# Mutating a nanobody against an SCP2 domain protein

The target is an SCP2 sterol-binding domain-containing protein from Glycomycetaceae.

Target sequence: MATVAECRQILEKMVGSADSKVEKYEGLKDFKRSLVCDITDLGVSFRGVIDDGRFSNLDEGDDPDAEVRMSIASDDLVKVKKKELSPAKALLTGKVKIKASVKDLNRLRKALKVD

Starting nanobody: QVQLVESGGGLVQAGGSLRLSCAASGRTFIRYPNGWFRQAPGKEREIVGAIYWKSGSTYYADSVRGRVTISRDYAQNTVYLQMNSLKPEDTAVYYCAALVMDYDPESDLAIIELYWGQGTQVTVSS

Predicted structure:
Amino acid sequence: MATVAECRQILEKMVGSADSKVEKYEGLKDFKRSLVCDITDLGVSFRGVIDDGRFSNLDEGDDPDAEVRMSIASDDLVKVKKKELSPAKALLTGKVKIKASVKDLNRLRKALKVD
Amino acid sequence: QVQLVESGGGLVQAGGSLRLSCAASGRTFIRYPNGWFRQAPGKEREIVGAIYWKSGSTYYADSVRGRVTISRDYAQNTVYLQMNSLKPEDTAVYYCAALVMDYDPESDLAIIELYWGQGTQVTVSS
Repeated sequence: MATVAECRQILEKMVGSADSKVEKYEGLKDFKRSLVCDITDLGVSFRGVIDDGRFSNLDEGDDPDAEVRMSIASDDLVKVKKKELSPAKALLTGKVKIKASVKDLNRLRKALKVD
Repeated sequence: QVQLVESGGGLVQAGGSLRLSCAASGRTFIRYPNGWFRQAPGKEREIVGAIYWKSGSTYYADSVRGRVTISRDYAQNTVYLQMNSLKPEDTAVYYCAALVMDYDPESDLAIIELYWGQGTQVTVSS
């Protein structure tokens, strides 16, 4: 549905506007992790670092040692960008899967208020 | 592993009501059901609604808004779907769903994703 180029642009823009995310997600302050985002219907991955709500060093490709891995379909990523699908709703409706340590997952659950 | 047990399905006449129940049990960090999905013959599985477990806030699909209510019994680890004013178009297999944290102690990693049960058939006759 959406293209690889569209998905890259969405992820890059989300990284660039992360300052407001720190206020919304206080449980993620000082949260620095390597991250991979798998775009499931396109079969591509994006890798980088999330630090204090900002995703930097975005590059296409896998990172097998990523501390956080999440997956989403290209169309659902577009909906998140358009604010038609919140991150919490994406988890509750099965649009996003997240792999991380138990400690990190508990922080993410609390920050998104899905527990 | 989470075990989701659905009940309450069956045959009902149009205009009638049904209450579906889903009880969760098992060895997982996330054991409570979070919502309901359905799959009608020849169609893709679709969301009916979801509940944010701690806050109790709910979301409903437009196709059922005003006719269904999702509620929870925190003490019994159970989520309910009350369906009223049923229509033949509501005929489907109904699935409850829960967020599951599948933990691997050797890697200290887990996956959080939505898991659903086996489903219960609801048939609405005209």

The target's site includes a strand (Lys97 to Ser101), helical residues such as Leu92, Leu105 and Arg109, and a loop bearing Val114 and Asp115. Of the nanobody's three binding loops, CDR1 to CDR3, the third pairs with that strand through backbone hydrogen bonds.

All structures and outcomes here are computed predictions, with no affinity measurements behind them. Numbering is sequential rather than an antibody scheme, and residues below are the binder's unless marked as the target's. Each candidate modifies the working design, the best so far.

## p.Tyr32Asp + p.Tyr52Thr

Tyr32 (CDR1) has no steady contact, while Tyr52 (CDR2) rests on target Leu92. Is this candidate a poorer binder than the start?

Prediction: No, a better one, and it becomes the working design. Asp32 makes no steady contact and Thr52 only grazes the target, so contacts leave the gain unexplained.

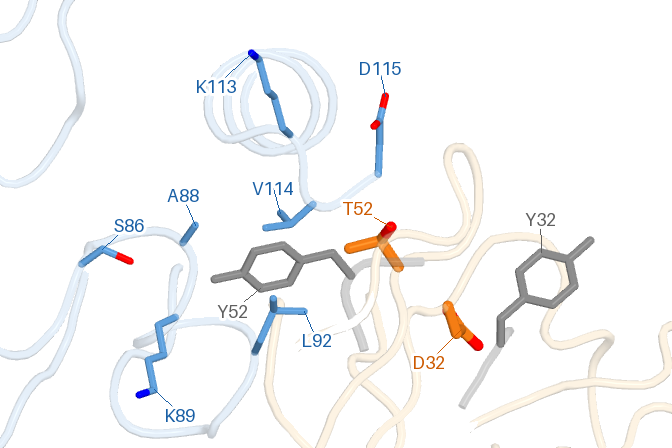
Mutations p.Tyr32Asp + p.Tyr52Thr, old side chains gray and new orange, with target Leu92, Val114 and Asp115 in blue. Here and below, any dashes link polar atoms that lie close in one sampled model; the description keeps to bonds found in a majority of the models.

## p.Leu109Ile + p.Glu113Gln

In CDR3, Leu109 lies along target Lys99, Ala100 and Ser101, and Glu113 forms a salt bridge with target Lys97. Good idea or bad for binding?

Prediction: Bad; modelled binding drops, and the pair is discarded. Ile109 loses target Ser101, and neutral Gln113 touches target Lys97 without the bridge. Contacts also form elsewhere, leaving the cause unclear.

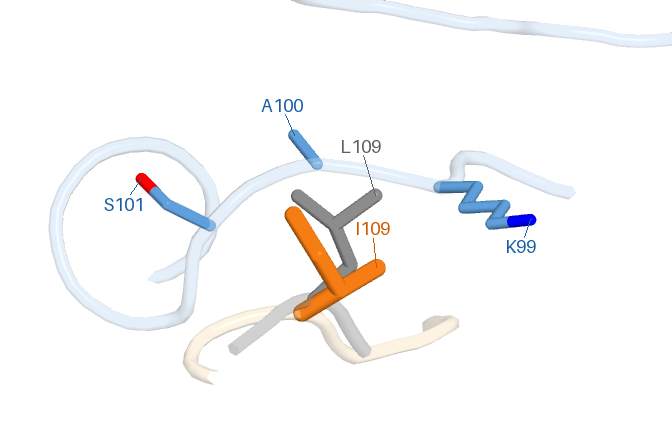
Mutation p.Leu109Ile with target Lys99, Ala100 and Ser101.

## p.Trp53Ala + p.Leu109Arg

Trp53 (CDR2) touches target Asp115 and bonds to its backbone; Leu109 lies along the target strand. Does this pair tend to improve or spoil binding?

Prediction: It tends to spoil it and is dropped. No reliable binding arrangement emerges. Losing the aromatic ring or putting positive charge near target Lys99 could be responsible.

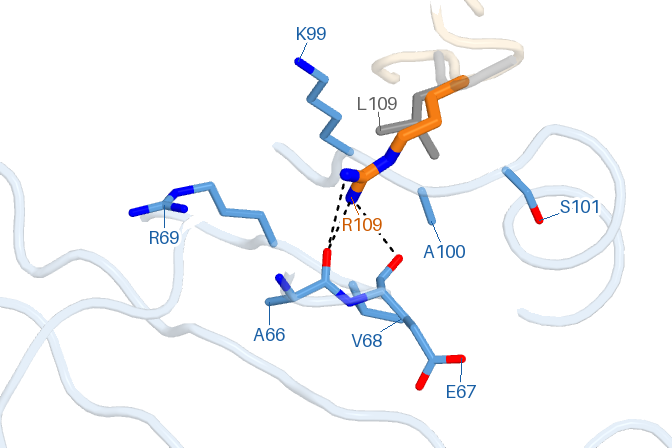
Mutation p.Leu109Arg with target Glu67, Arg69 and Lys99.

## p.Pro33Ala + p.Glu113Gln

Pro33 (CDR1) touches target Leu92, and Glu113 pairs with target Lys97. Do these mutations make a weaker binder?

Prediction: No, a stronger one, and both stay. Ala33 only brushes target Leu92 and Val114, while Gln113 still touches target Lys97. The salt bridge appears dispensable, though contacts do not explain the gain.

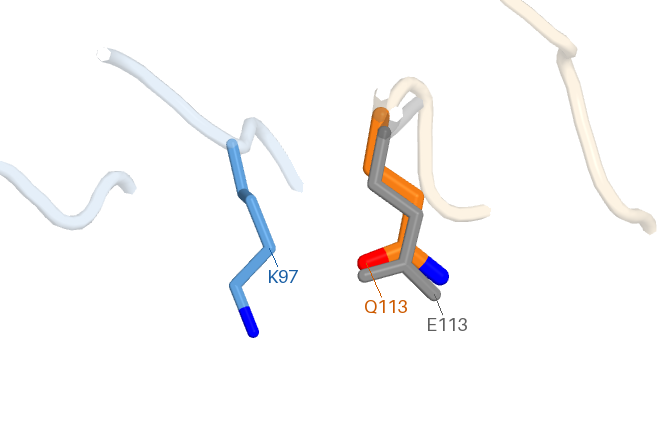
Mutation p.Glu113Gln with target Lys97.

## p.Ala110Leu + p.Ile111Phe

In CDR3, Ala110 bonds backbone to backbone with target Ala100, and Ile111 leans on target Lys99. Is this a poorer binder than the working design?

Prediction: Yes, far poorer, and it is discarded. Its placement is uncertain, but larger side chains may crowd the paired backbones.

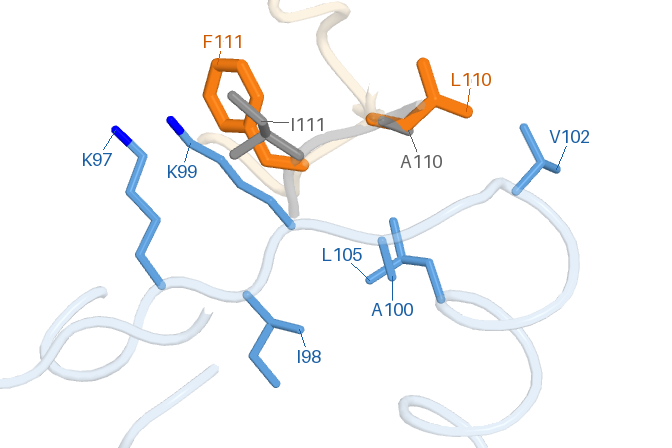
Mutations p.Ala110Leu + p.Ile111Phe with target Lys99 and Ala100.

## p.Thr52Tyr + p.Val100Ala + p.Leu109Ile + p.Ala110Gly

Thr52 touches target Val114, Val100 (CDR3) has no steady partner, and Leu109 and Ala110 line the target strand. Good idea or bad?

Prediction: Good; computed affinity rises, and all four stay. Gly110 keeps the backbone bond, Ile109 touches target Lys99, Tyr52 grazes the surface, and position 100 remains free. Asp108 gains a backbone bond to target Val102. Longer pairing may help, but no single mutation earns the credit.

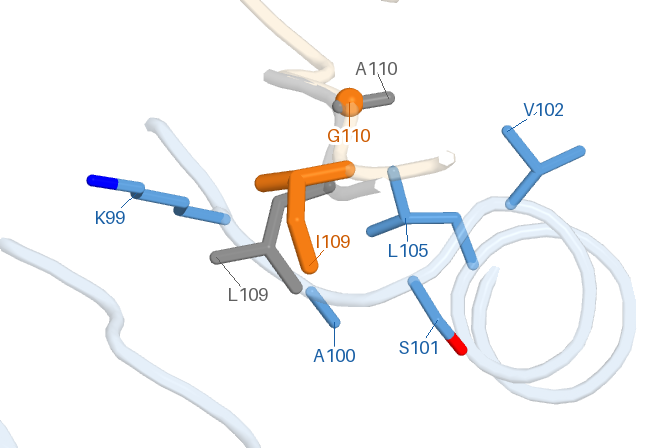
Mutations p.Leu109Ile + p.Ala110Gly with target Lys99, Ala100 and Val102.

## p.Asp102Val

Asp102 (CDR3) has no lasting target contact. Does valine improve or spoil binding?

Prediction: It improves it and is kept. The valine has no steady contact either, suggesting an indirect effect through loop shape or charge.

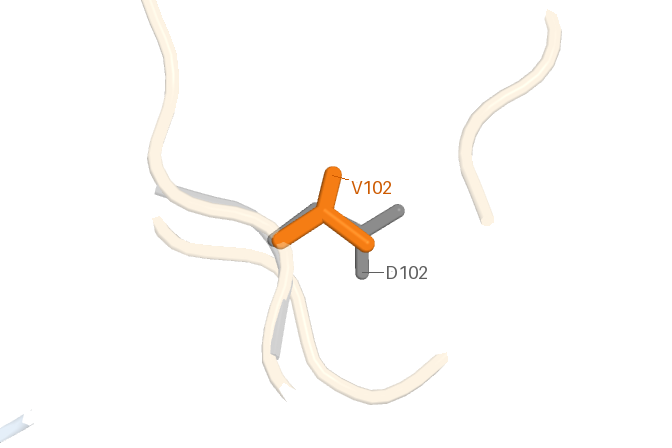
Mutation p.Asp102Val, with no target residue near enough to draw.

## p.Ser57Arg + p.Ser107Thr

Neither Ser57 (CDR2) nor Ser107 (CDR3) steadily touches the target. Does replacing them weaken binding?

Prediction: No, binding is about unchanged, and the working design stands. Both new side chains also lack steady contacts, which probably explains the tolerance.

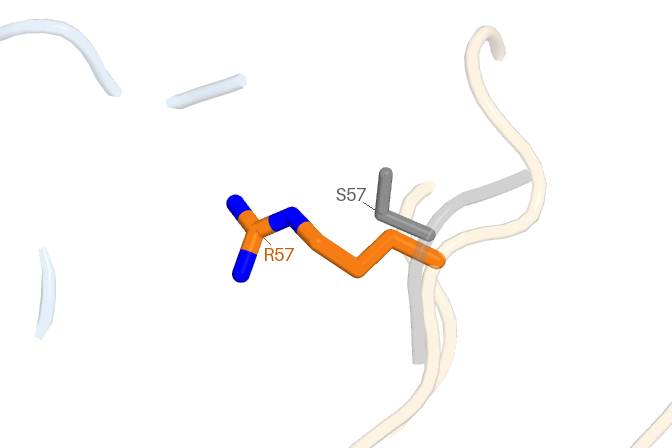
Mutation p.Ser57Arg, with no target residue near enough to draw.

## p.Thr28Asn + p.Phe29Tyr + p.Ser107Thr + p.Ile112Leu

Thr28 and Phe29 (CDR1), like Ser107, lack steady contacts. Ile112 (CDR3) touches target Leu105 and bonds to target Ile98's backbone. Is this candidate a poorer binder?

Prediction: No, a better one, and all four carry forward. Leu112 keeps the bond and nestles against target Leu91 and Ile98, while Asp32 gains contact with target Arg109. The other three still lack contacts, so leucine's hydrophobic fit is a plausible but unisolated cause.

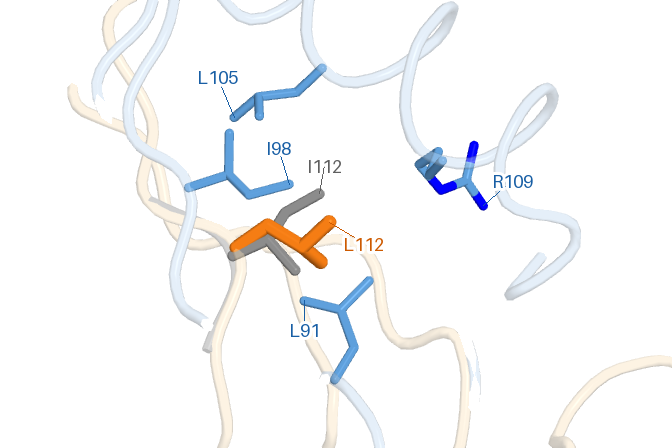
Mutation p.Ile112Leu with target Leu91, Ile98 and Leu105.

## p.Tyr52Phe + p.Ile111Leu + p.Leu112Pro + p.Leu114Val

Tyr52 touches target Val114, Ile111 and Leu112 line the target strand, and Leu114 (CDR3) covers target Leu92 to Gly94. Good idea or bad?

Prediction: Bad; expected binding falls sharply, and none is kept. No dependable complex forms. Proline lacks a backbone amide hydrogen and may break the pairing with target Ile98.

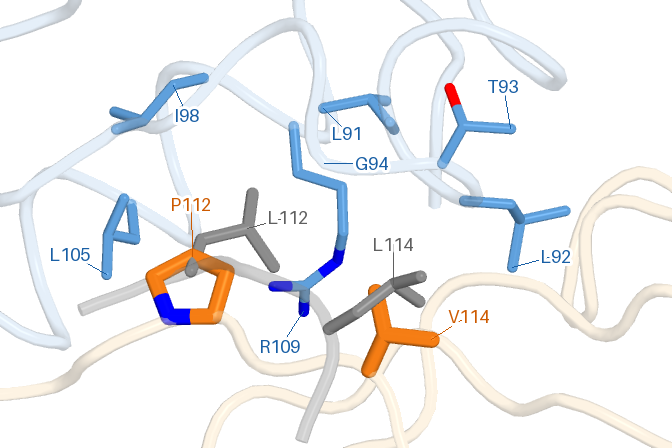
Mutations p.Leu112Pro + p.Leu114Val with target Leu91, Leu92 and Ile98.

## p.Ala33Trp + p.Leu99Asp + p.Ile111Val + p.Leu112Ile

Ala33 grazes target Leu92, Leu99 (CDR3) meets target Leu91, Leu92 and Val114, and Ile111 and Leu112 follow the strand. Does this set improve or spoil binding?

Prediction: It spoils it badly and is dropped. Trp33 reaches target Leu92, Val111 keeps its contacts, and Ile112 shifts to target Leu105 and Arg109. Asp99 leaves the hydrophobic patch, which probably suits its charge poorly, and Asp32 loses a salt bridge to target Arg109.

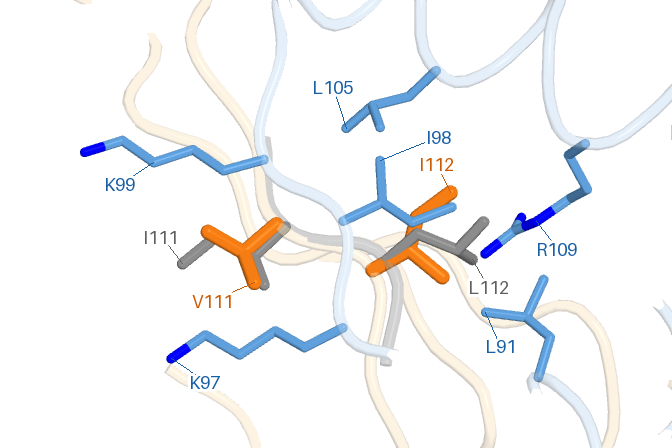
Mutations p.Ile111Val + p.Leu112Ile with target Lys97, Ile98 and Leu105.

## p.Tyr59Arg + p.Tyr103Asp + p.Leu112Asp + p.Leu114Val

Tyr59 (CDR2) touches target Lys89, Tyr103 (CDR3) touches target Val102, and the leucines cover target Leu91 to Gly94 and Ile98. Is binding weakened?

Prediction: Yes, greatly, so the working design stands. Arg59 loses contact, Asp103 retains it, and Val114 releases target Thr93. Asp112 gains a salt bridge to target Arg109, apparently too little to offset lost hydrophobic packing.

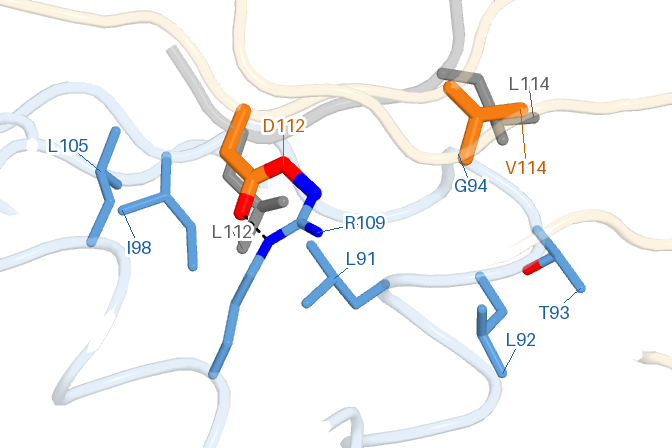
Mutations p.Leu112Asp + p.Leu114Val with target Leu92, Ile98 and Arg109.

## p.Ile109Leu

Ile109 now spans target Lys99 to Ser101. Is the leucine variant a poorer binder?

Prediction: No, a roughly equivalent one, and isoleucine stays. Leu109 touches only target Ser101, suggesting that the exact branching matters little here.

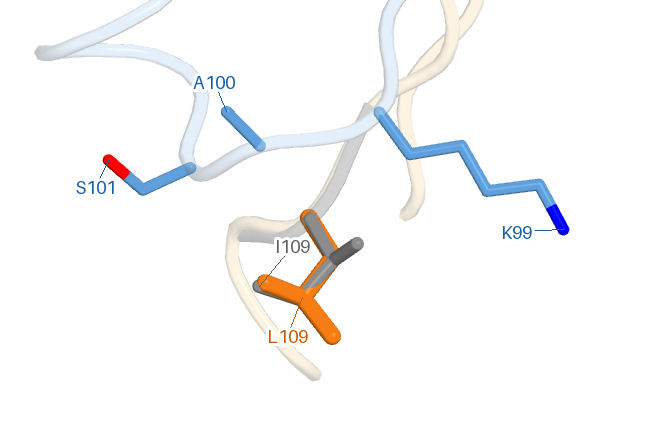
Mutation p.Ile109Leu with target Lys99, Ala100 and Ser101.

## p.Tyr52Gly + p.Gly110Arg + p.Ile111Pro + p.Leu114Thr

Tyr52 meets target Val114, Gly110 and Ile111 follow the strand, and Leu114 covers target Leu92 to Gly94. Good idea or bad?

Prediction: Bad; modelled binding drops steeply, and none stays. Arg110 keeps its backbone bond and Thr114 hydrogen-bonds to target Leu91 and Leu92, but Gly52 and Pro111 hardly make contact. Asp108 loses its backbone bond, suggesting disturbed strand pairing.

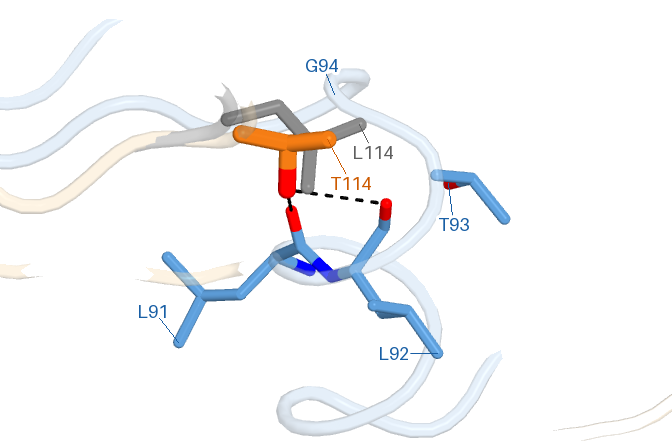
Mutation p.Leu114Thr with target Leu91 to Gly94.

## p.Ala33Pro + p.Ala50Thr

Ala33 skims target Leu92, while Ala50 (CDR2) sits against it. Does this pair improve or spoil binding?

Prediction: It tends to spoil it and is dropped. Pro33 gains that contact and Thr50 loses it, perhaps because space around this leucine is tight.

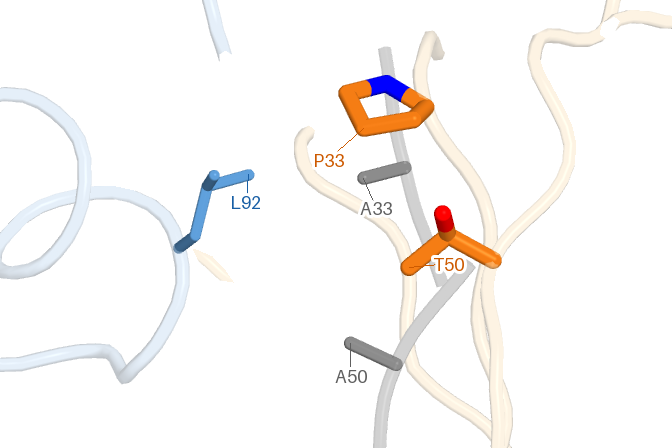
Mutations p.Ala33Pro + p.Ala50Thr with target Leu92.

## p.Ile30Thr + p.Tyr52Leu

Ile30 (CDR1) brushes target Asn106 and Arg109; Tyr52 rests on target Val114. Do these mutations make a weaker binder?

Prediction: No, binding is about unchanged, and neither is adopted. Thr30 grazes target Arg109 and Leu52 has no steady partner, so the original contacts seem to contribute little.

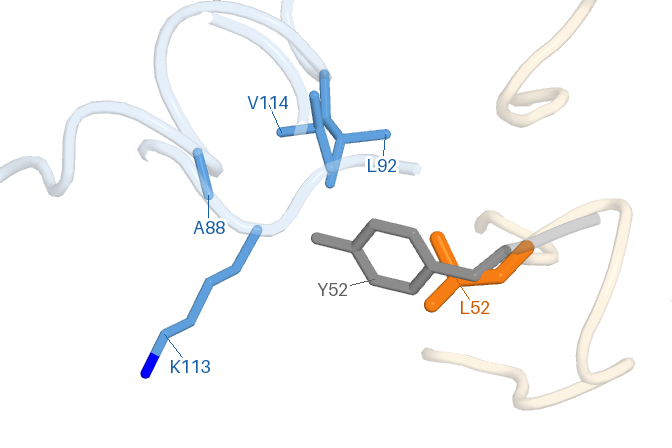
Mutation p.Tyr52Leu with target Leu92 and Val114.

## p.Tyr52Glu + p.Tyr59Arg + p.Met101Arg + p.Leu112Pro

The tyrosines touch target Val114 and Lys89, Met101 (CDR3) meets target Val102 and Leu105, and Leu112 pairs with target Ile98. Is this a poorer binder?

Prediction: Yes, far poorer, and it is discarded. It cannot be placed reliably. Proline may again disrupt pairing, though three new charges could contribute.

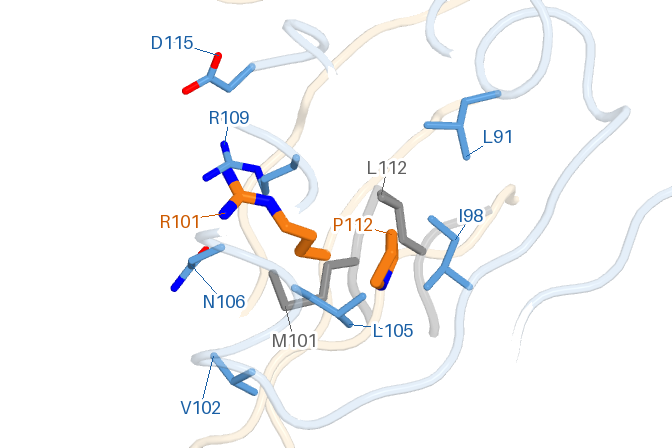
Mutations p.Met101Arg + p.Leu112Pro laid onto the earlier design's pose, with target Ile98, Val102 and Leu105.

## p.Tyr59Asp + p.Met101Ser

Tyr59 leans on target Lys89, and Met101 on target Val102 and Leu105. Good idea or bad?

Prediction: Neither, really; computed binding holds about steady, and the working design stands. Asp59 forms a salt bridge with target Lys89 and Ser101 a hydrogen bond with target Arg109, possibly compensating for lost packing.

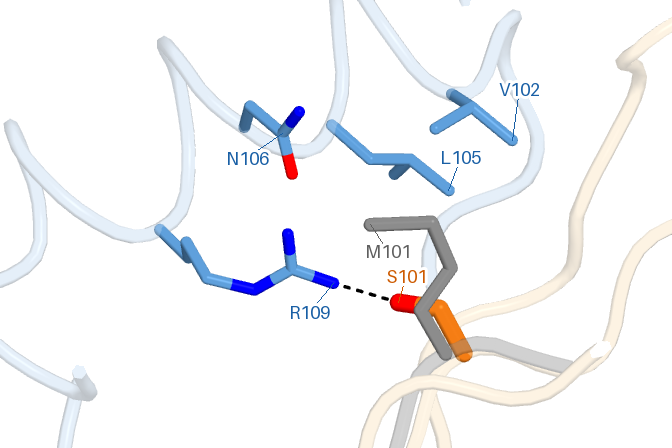
Mutation p.Met101Ser with target Val102, Leu105 and Arg109.

## The final design

The best design, predicted to bind far better than the start, carries p.Thr28Asn + p.Phe29Tyr + p.Tyr32Asp + p.Pro33Ala + p.Val100Ala + p.Asp102Val + p.Ser107Thr + p.Leu109Ile + p.Ala110Gly + p.Ile112Leu + p.Glu113Gln.

Final sequence: QVQLVESGGGLVQAGGSLRLSCAASGRNYIRDANGWFRQAPGKEREIVGAIYWKSGSTYYADSVRGRVTISRDYAQNTVYLQMNSLKPEDTAVYYCAALAMVYDPETDIGILQLYWGQGTQVTVSS

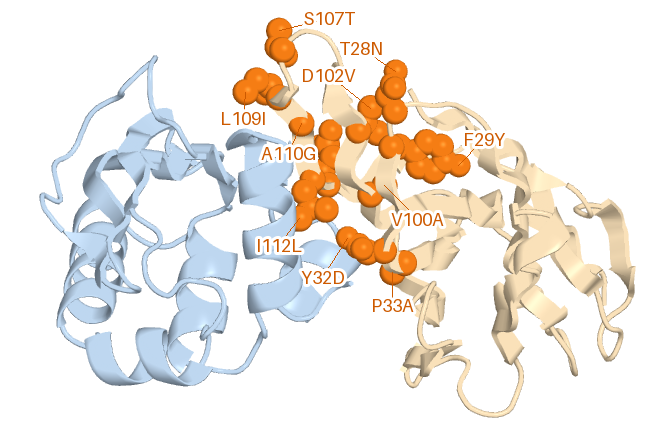
The final complex, target pale blue and binder pale orange, with side chains changed from the start as orange spheres.

## What this target wants

The predictions favor backbone bonds from binder positions 108, 110 and 112 to target Val102, Ala100 and Ile98. Along this stretch they favor isoleucine or leucine at 109, a tiny residue at 110 and isoleucine at 111.

They also favor leucines at 99, 112 and 114 over the hydrophobic surface around target Leu91 and Leu92, with small alanines at 33 and 50. Asp32 complements target Arg109, and valine beats aspartate at binder position 102. Positions 52, 59 and 101 appear more tolerant.

The changes to avoid, inferred from combined mutations, are proline at 111 or 112, bulk at 110, arginine at 109, and aspartate at 99 or 112.